# An antibody Fv against an Oenococcus oeni helix-turn-helix protein

The target is a helix-turn-helix domain-containing protein from Oenococcus oeni.

Target sequence: MENKPNIAKNIREIRIKEDLTQEKLAELSGLSINFVSRLERSNNQNVSINKLEAIASALKVDIWRLLKSNDSEINKKEFPLHTKILFDKLSEFDPERSDRISKTILSLLEELELKQK

Starting Fv, each chain numbered sequentially: VH: QVQLKESGPGLVAPSQSLSITCTVSGFPVAYYEFNWVRQPPEKGLEWLGMIFADGSTNYNSALKSRLSITKDNSKSQVFLKMNSLQTDDTARYYCAMEDDNFTIGYWGQGTLVTVSA VL: NIMMTQSPSSLAVSAGEKVTMSCKSSQSVFDSDSNKNYLAWYQQKPGQSPKLLIYWGSTRYSGVPDRFTGSGSGTDFTLTINSVQTEDLAVYYCHQDYDGQTFGGGTKLEIK

Co-folded model of the target and the binder:
């Protein structure tokens, strides 16, 4: 995994740690709630330095905290939204039931791969 | 498949409050943004407001003092409350969900609300 | 706060003809950070809920036929239907979600 910052993830983590809603962050930073929501959901959206500074000020952190790399998770993949939702659903079951359901899903996926030929 | 079903009172007297429930099936409400949009008979669409995944809200400024949008993630429901109804609030009320591209991709059938003495 | 103005309010054409309709916003809906125009087009057929046709100014939504083309940037946008079909009878709304959300007044398309 390369040493690249994930600005969206950093903003979201700090915002949640500070017990702020996206609406409050938007208010404090002078940005639209539409922008804040989209930025936090994006995986790779560029953000101008002026907007990053406004967000950093609203979160009461230095701008470099928003630019911090997550290299401690070198082999971690970013998953699409619905993959994350599926994982969360599977985690709601007790471990044995979750494993049985996961095995069934994997069997279905194997069948689908064979039929692609 | 995402499905959205609005359930409302049908007929409401002037000065009373409107409550509409949107029941969502197919995906968890906790991860998506929901909009309320109304359409008076033979007229255009009017955006009322939205609720973001984290519970933050944004309202049409002209109607903000009369609107409340809430949700219950565990019941997969989104709620619209509108106070002080008048006859010109007669409209079909839609619940709509934003999709992965951050725009409204899924609409309910809408429920007609008539405000009449 | 962002007003959306559509023109014309209605038009009638024969099947197979090319149709254009205009949407103008009172403020730019372009975000230079994401490099996207937060402008969408919706189709509402008689008695139906609206359906998304175009988002980000020019991107067709899944399942939308190639005859529907969105163009424009900033404050001026156009929906084009290159060869109108009888099932295209509808009201077409533009919509911005750059700041808040606003629908235009609609353009009613009739097929002769």
């Amino acid at each position: 995994m390369e040493n690249k910052p994930n600005i969206a993830k950093n903003i979201r983590e700090i915002r949640i740690k500070e017990d702020l809603t996206q609406e409050k962050l938007a208010e404090l930073s002078g940005l639209s709630i539409n922008f804040v929501s989209r930025l936090e959901r994006s995986n790779n959206q560029n953000v101008s330095i002026n907007k990053l500074e406004a967000i950093a000020s609203a979160l009461k952190v230095d701008i470099w905290r928003l630019l911090k790399s997550n290299d401690s998770e070198i082999n971690k993949k970013e998953f699409p939204l619905h993959t994350k939702i599926l994982f969360d659903k599977l985690s709601e079951f007790d471990p044995e039931r979750s494993d049985r359901i996961s095995k069934t899903i994997l069997s279905l996926l194997e069948e689908l791969e064979l039929k692609q030929k | 498949q995402v499905q959205l079903k609005e359930s409302g009172p049908g007929l409401v007297a002037p000065s009373q409050s409107l409550s509409i429930t949107c029941t969502v099936s197919g995906f968890p409400v906790a991860y998506y943004e929901f909009n309320w949009v109304r359409q008076p008979p033979e007229k255009g669409l009017e955006w009322l407001g939205m609720i973001f995944a984290d519970g933050s809200t944004n309202y049409n400024s002209a109607l903000k003092s009369r609107l409340s949008i809430t949700k219950d993630n565990s019941k997969s429901q989104v709620f619209l409350k509108m106070n002080s109804l008048q006859t010109d609030d007669t409209a079909r009320y839609y619940c709509a969900m934003e999709d992965d591209n951050f725009t409204i991709g899924y609409w309910g059938q809408g429920t007609l609300v008539t405000v009449s003495a | 706060n962002i007003m959306m103005t559509q023109s014309p309010s209605s038009l009638a054409v024969s099947a197979g003809e090319k149709v254009t309709m205009s949407c103008k916003s009172s403020q730019s809906v372009f975000d230079s950070d994401s490099n996207k125009n937060y402008l969408a087009w919706y189709q509402q057929k008689p008695g139906q809920s609206p359906k998304l046709l175009i988002y980000w100014g020019s991107t067709r939504y899944s399942g939308v036929p190639d005859r529907f083309t969105g163009s424009g940037s900033g404050t001026d946008f156009t929906l084009t239907i290159n060869s109108v079909q009888t099932e295209d009878l509808a009201v077409y709304y533009c919509h911005q979600d750059y700041d808040g959300q606003t629908f235009g007044g609609g353009t009613k398309l009739e097929i002769k």

All structures and changes in binding described here come from computation, not measurement.

## The light-chain loops and heavy-chain CDR-H1

The first variant pairs heavy-chain Tyr31Arg with light-chain Gly100Asp and is predicted to bind more weakly than the starting design, which remains the reference. In that design, Tyr31 has no steady target contact, while the backbone of Gly100 hydrogen-bonds to target Asn34. An acid may fit poorly there, but the variant has no reliable pose, and either substitution could be responsible.

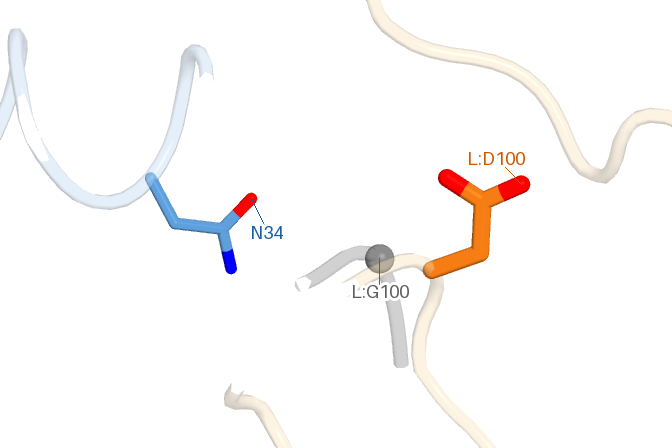
Light-chain Gly100Asp near target Asn34, laid onto the earlier pose, with old side chains gray, new ones orange and target residues blue. Dashes in these pictures mark polar contacts in a single prediction; the text follows the consensus of the predictions, so the two can differ.

For light-chain Ser34Thr with Tyr98Asn, the predicted effect is negative. Ser34 rests against target Gln45 in the reference, and Tyr98 grazes target Ser32, Asn34 and Arg38. These modest contacts do not explain the loss, and the new side chains cannot be placed with confidence.

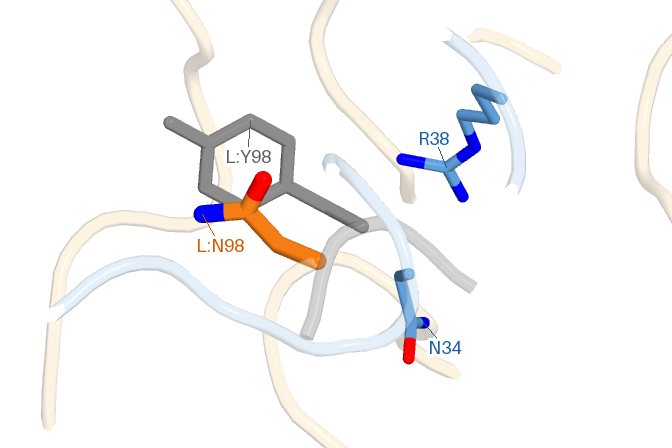
Light-chain Tyr98Asn with target Asn34 and Arg38.

Combining heavy-chain Tyr31Phe with light-chain Tyr38Asn gives a variant predicted to bind much more weakly. The first substitution only removes a hydroxyl from a residue without steady contacts. The second removes a ring that lies against target Arg38, and aromatic rings suit arginine's flat, charged end. That makes Tyr38Asn the likelier cause, though no dependable pose confirms it.

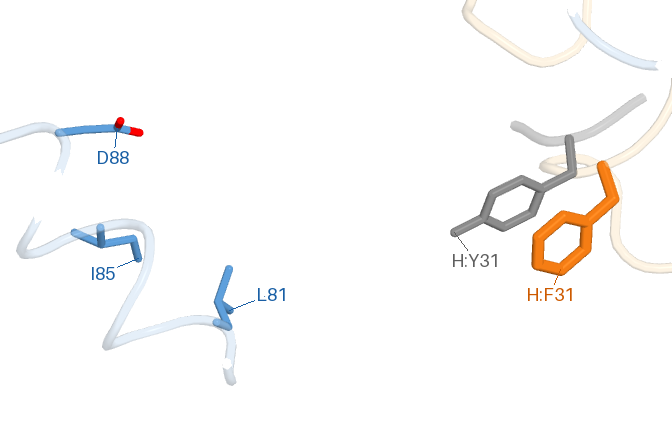
Heavy-chain Tyr31Phe with target Leu81, Ile85 and Asp88.

Light-chain Ser34Tyr and Asp99Tyr together have a strongly negative predicted effect. Large rings replace the serine beside target Gln45 and an aspartate that just brushes target Ser32 and Asn34. Crowding is plausible, but the pose is too uncertain to show it. The pair is dropped.

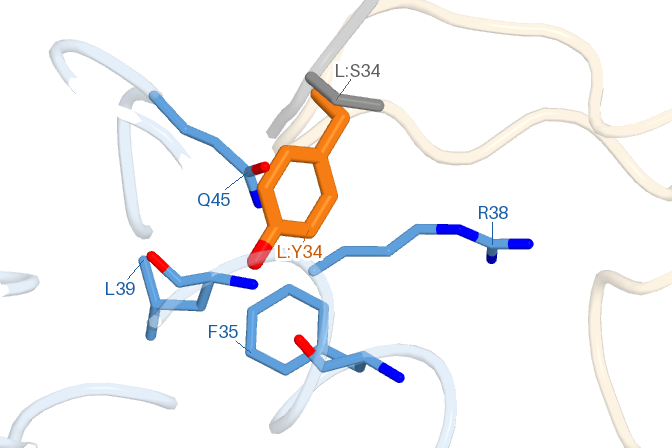
Light-chain Ser34Tyr laid onto the earlier pose, with target Phe35, Arg38, Leu39 and Gln45.

## CDR-H2 and the other contact loops

Heavy-chain Asp54Glu with Asp100Val leaves predicted binding essentially unchanged. Asp54 forms a salt bridge with target Arg15 and a hydrogen bond to the backbone of target Gln22, whereas the longer glutamate keeps only the packing against Gln22. Meanwhile, Val100 meets target Arg100 and Lys103, where the aspartate had no steady contact, and light-chain Asp33 gains contact with target Asn46. Gains and losses may cancel, and the reference stays.

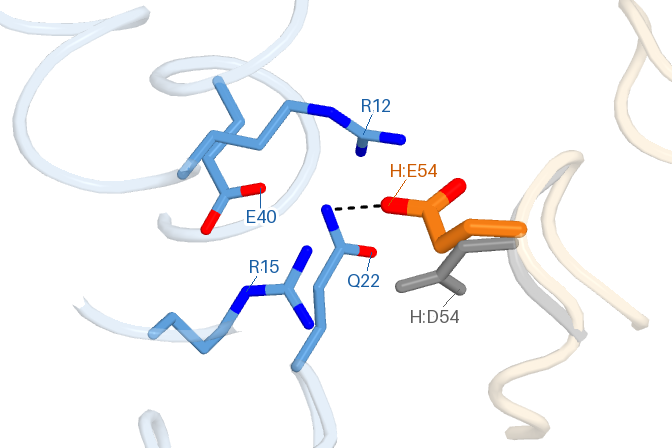
Heavy-chain Asp54Glu with target Arg12, Arg15, Gln22 and Glu40, the old binder laid onto the new pose.

A variant carrying heavy-chain Ser56Val and light-chain Asp33Glu is predicted to bind more weakly. Ser56 hydrogen-bonds to the backbone of target Gln22 and Glu23, which a valine side chain cannot do. Asp33 sits against target Phe35, Val47 and Lys51, forms a salt bridge with that lysine and hydrogen-bonds to the backbone of target Ser48. Glutamate keeps the charge but may be too long for this niche. With no trustworthy pose, both explanations remain open.

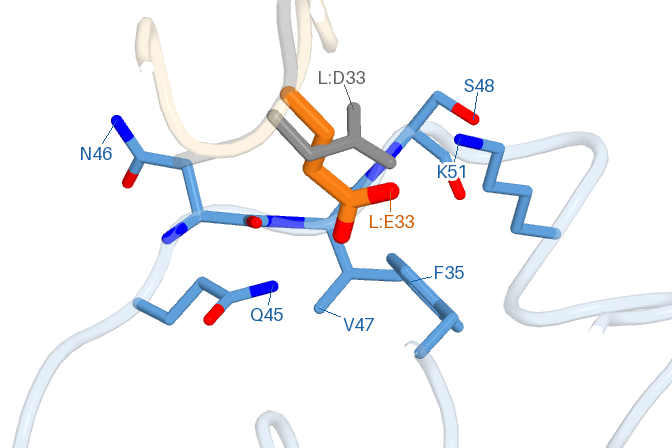
Light-chain Asp33Glu laid onto the earlier pose, with target Phe35, Gln45, Asn46, Val47, Ser48 and Lys51.

With heavy-chain Thr57Lys and Asn58Ser, the Fv is predicted to bind more tightly, and this variant becomes the reference. Thr57 only skims target Glu23 and Ile33, while Lys57 makes a backbone hydrogen bond to Glu23. Its positive charge may also suit that glutamate, although no salt bridge appears. Ser58 retains little of the packing between Asn58 and Ile33, so the pair apparently gains more than it gives up.

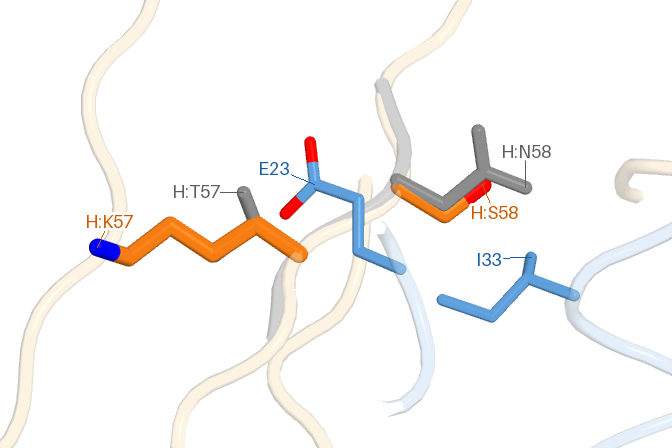
Heavy-chain Thr57Lys and Asn58Ser with target Glu23 and Ile33, the old binder laid onto the new pose.

## The light chain around target Asn34 and Arg38

The predicted effect of light-chain Tyr38Leu with Gly100Glu is strongly negative. Leucine is hydrophobic but offers no ring to target Arg38, and position 100 again receives an acid beside target Asn34. Both positions have figured in earlier losses, and no reliable pose emerges to separate their contributions.

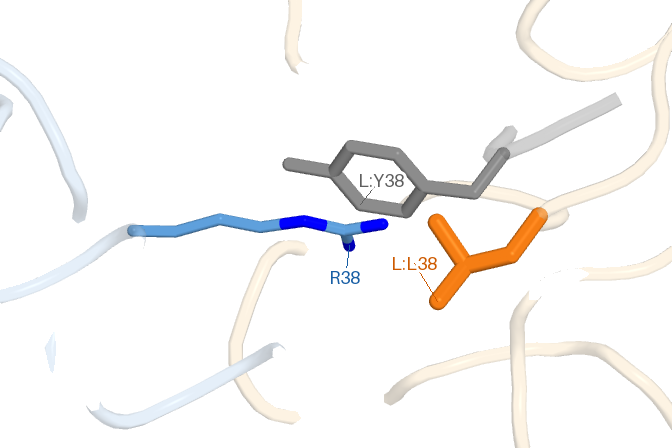
Light-chain Tyr38Leu with target Arg38.

On its own, light-chain Gly100Ser is predicted to bind more tightly and is carried forward. Serine makes the same backbone hydrogen bond to target Asn34 as glycine, so no new contact accounts for the gain. A small, neutral side chain may steady the loop without the bulk or charge of aspartate and glutamate.

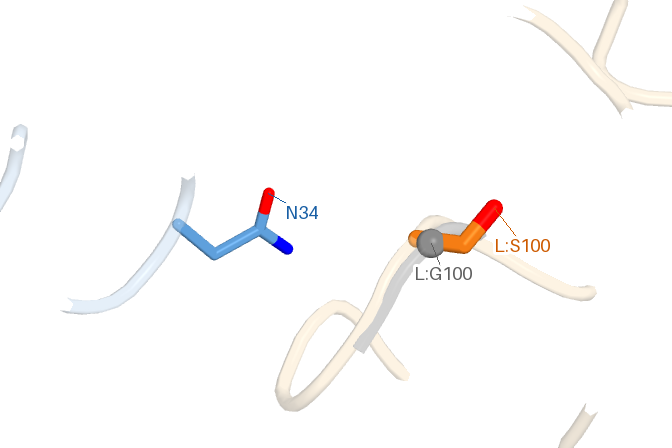
Light-chain Gly100Ser with target Asn34.

Light-chain Asp31Glu plus Asp97Asn has a positive predicted effect, and both enter the reference. Asp31 forms a salt bridge with target Lys51, whereas Glu31 reaches target Arg38 instead and packs against target Phe35. Asn97 gives up the aspartate's salt bridge to Arg38 but keeps the backbone hydrogen bonds to target Asn34 and Arg38. The backbone of light-chain Tyr98 now bonds to Arg38 too. The arginine thus changes acidic partners, and the benefit may depend on making both substitutions together.

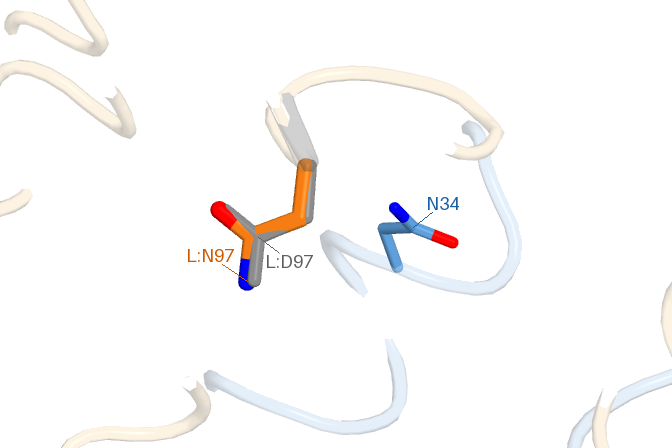
Light-chain Asp97Asn with target Asn34, the old binder laid onto the new pose.

## The heavy-chain loops and their light-chain neighbors

The single substitution heavy-chain Lys57Tyr is predicted to bind much more weakly, so lysine stays. The backbone hydrogen bond to target Glu23 disappears, and tyrosine only skims Glu23 and Ile33, as threonine did. Even a backbone bond can depend on the side chain: lysine's charge or flexibility may help this loop settle against the glutamate.

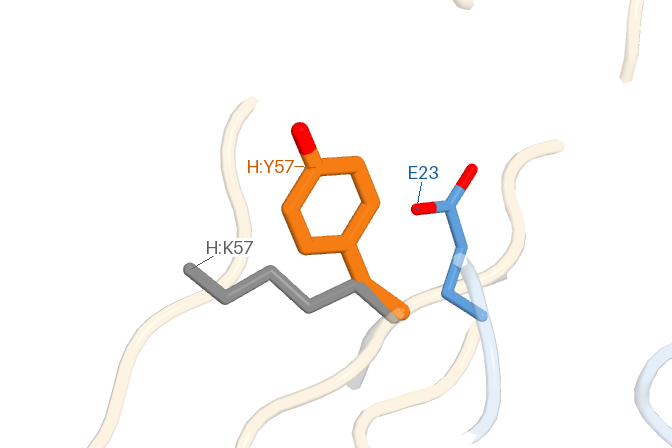
Heavy-chain Lys57Tyr with target Glu23.

Heavy-chain Glu98Phe with light-chain Tyr98Phe makes little predicted difference and is not kept. The heavy-chain phenylalanine loses the glutamate's salt bridge to target Arg41 and finds no steady contact. Heavy-chain Glu33 stops packing against Arg41, while heavy-chain Phe102 gains contact with target Ser37. Light-chain Phe98 preserves the backbone bond to target Arg38. In this setting, the tyrosine hydroxyl and the Glu98 salt bridge both seem dispensable.

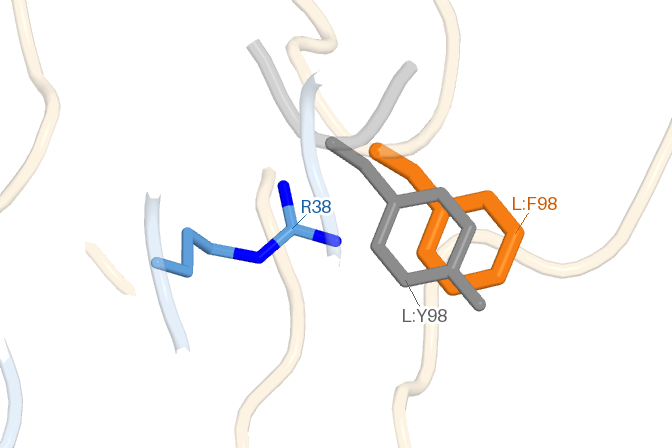
Light-chain Tyr98Phe with target Arg38.

Together, heavy-chain Tyr32Asn and Asp100Glu are predicted to bind more tightly, giving a new reference. In the preceding reference, both original residues touch target Lys103, and Asp100 forms a salt bridge with it while lying close to the like-charged target Asp99. Neither replacement has a steady target contact. Relief of that repulsion might help, but the contacts do not clearly explain the gain.

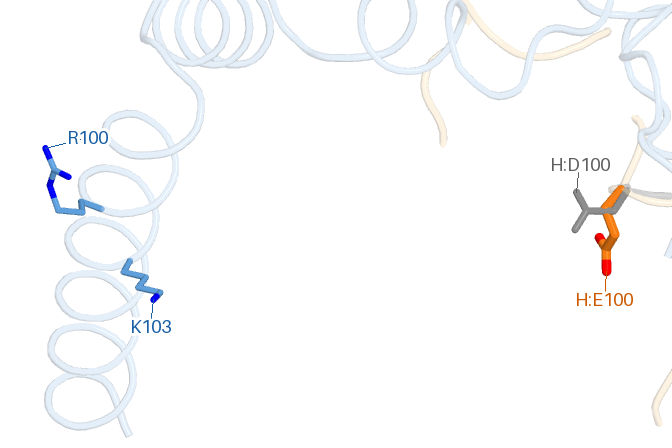
Heavy-chain Asp100Glu with target Arg100 and Lys103.

For heavy-chain Phe52Ile with light-chain Tyr38Glu, the predicted effect is strongly negative. Phe52 covers target Ile33 and Ser37, while Ile52 touches Ile33 and Gln22. Light-chain Glu38 replaces ring packing with a salt bridge to target Arg38, but light-chain Glu31 switches from that arginine back to target Lys51. Light-chain Asp33 gains packing on target Ser48, whereas heavy-chain Ser56 loses its bond to target Gln22 and heavy-chain Phe102 leaves target Ser42. The new salt bridge seems to displace an existing one, leaving little to offset the loss of two rings.

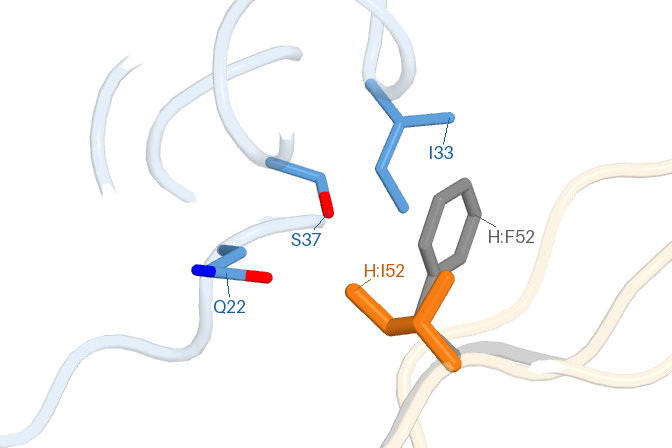
Heavy-chain Phe52Ile with target Gln22, Ile33 and Ser37, the old binder laid onto the new pose.

## The whole interface

The best design carries heavy-chain Tyr32Asn, Thr57Lys, Asn58Ser and Asp100Glu with light-chain Asp31Glu, Asp97Asn and Gly100Ser. It has a confidently modelled interface and is predicted to bind much more tightly than the starting Fv.

Final sequence: VH: QVQLKESGPGLVAPSQSLSITCTVSGFPVAYNEFNWVRQPPEKGLEWLGMIFADGSKSYNSALKSRLSITKDNSKSQVFLKMNSLQTDDTARYYCAMEDENFTIGYWGQGTLVTVSA VL: NIMMTQSPSSLAVSAGEKVTMSCKSSQSVFESDSNKNYLAWYQQKPGQSPKLLIYWGSTRYSGVPDRFTGSGSGTDFTLTINSVQTEDLAVYYCHQNYDSQTFGGGTKLEIK

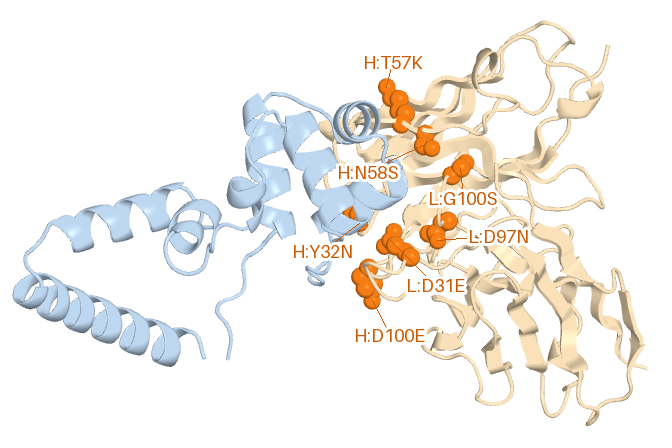
The final complex, with the target pale blue, the binder pale orange and side chains that differ from the start as orange spheres.

The predictions favor surrounding target Arg38 with an aromatic ring at light-chain 38, a glutamate at light-chain 31 and backbone hydrogen bonds from light-chain Asn97 and Tyr98. Beside target Asn34, they favor a small, neutral serine at light-chain 100. Light-chain Asp33 supplies a short acid for target Lys51 and the Ser48 backbone.

On the heavy chain, the favored arrangement places Phe52 over target Ile33 and Ser37, the short polar Asp54 and Ser56 by target Gln22, and Lys57 by target Glu23. Heavy-chain Glu33 and Phe102 engage target Arg41, while heavy-chain 32 and 100 appear to need no steady contact.

The clearest thing to avoid is tyrosine at heavy-chain 57. Every variant that removes the ring at light-chain 38, puts an acid at light-chain 100 or enlarges light-chain Ser34 is also predicted to bind more weakly, although each includes a second substitution that may share the responsibility.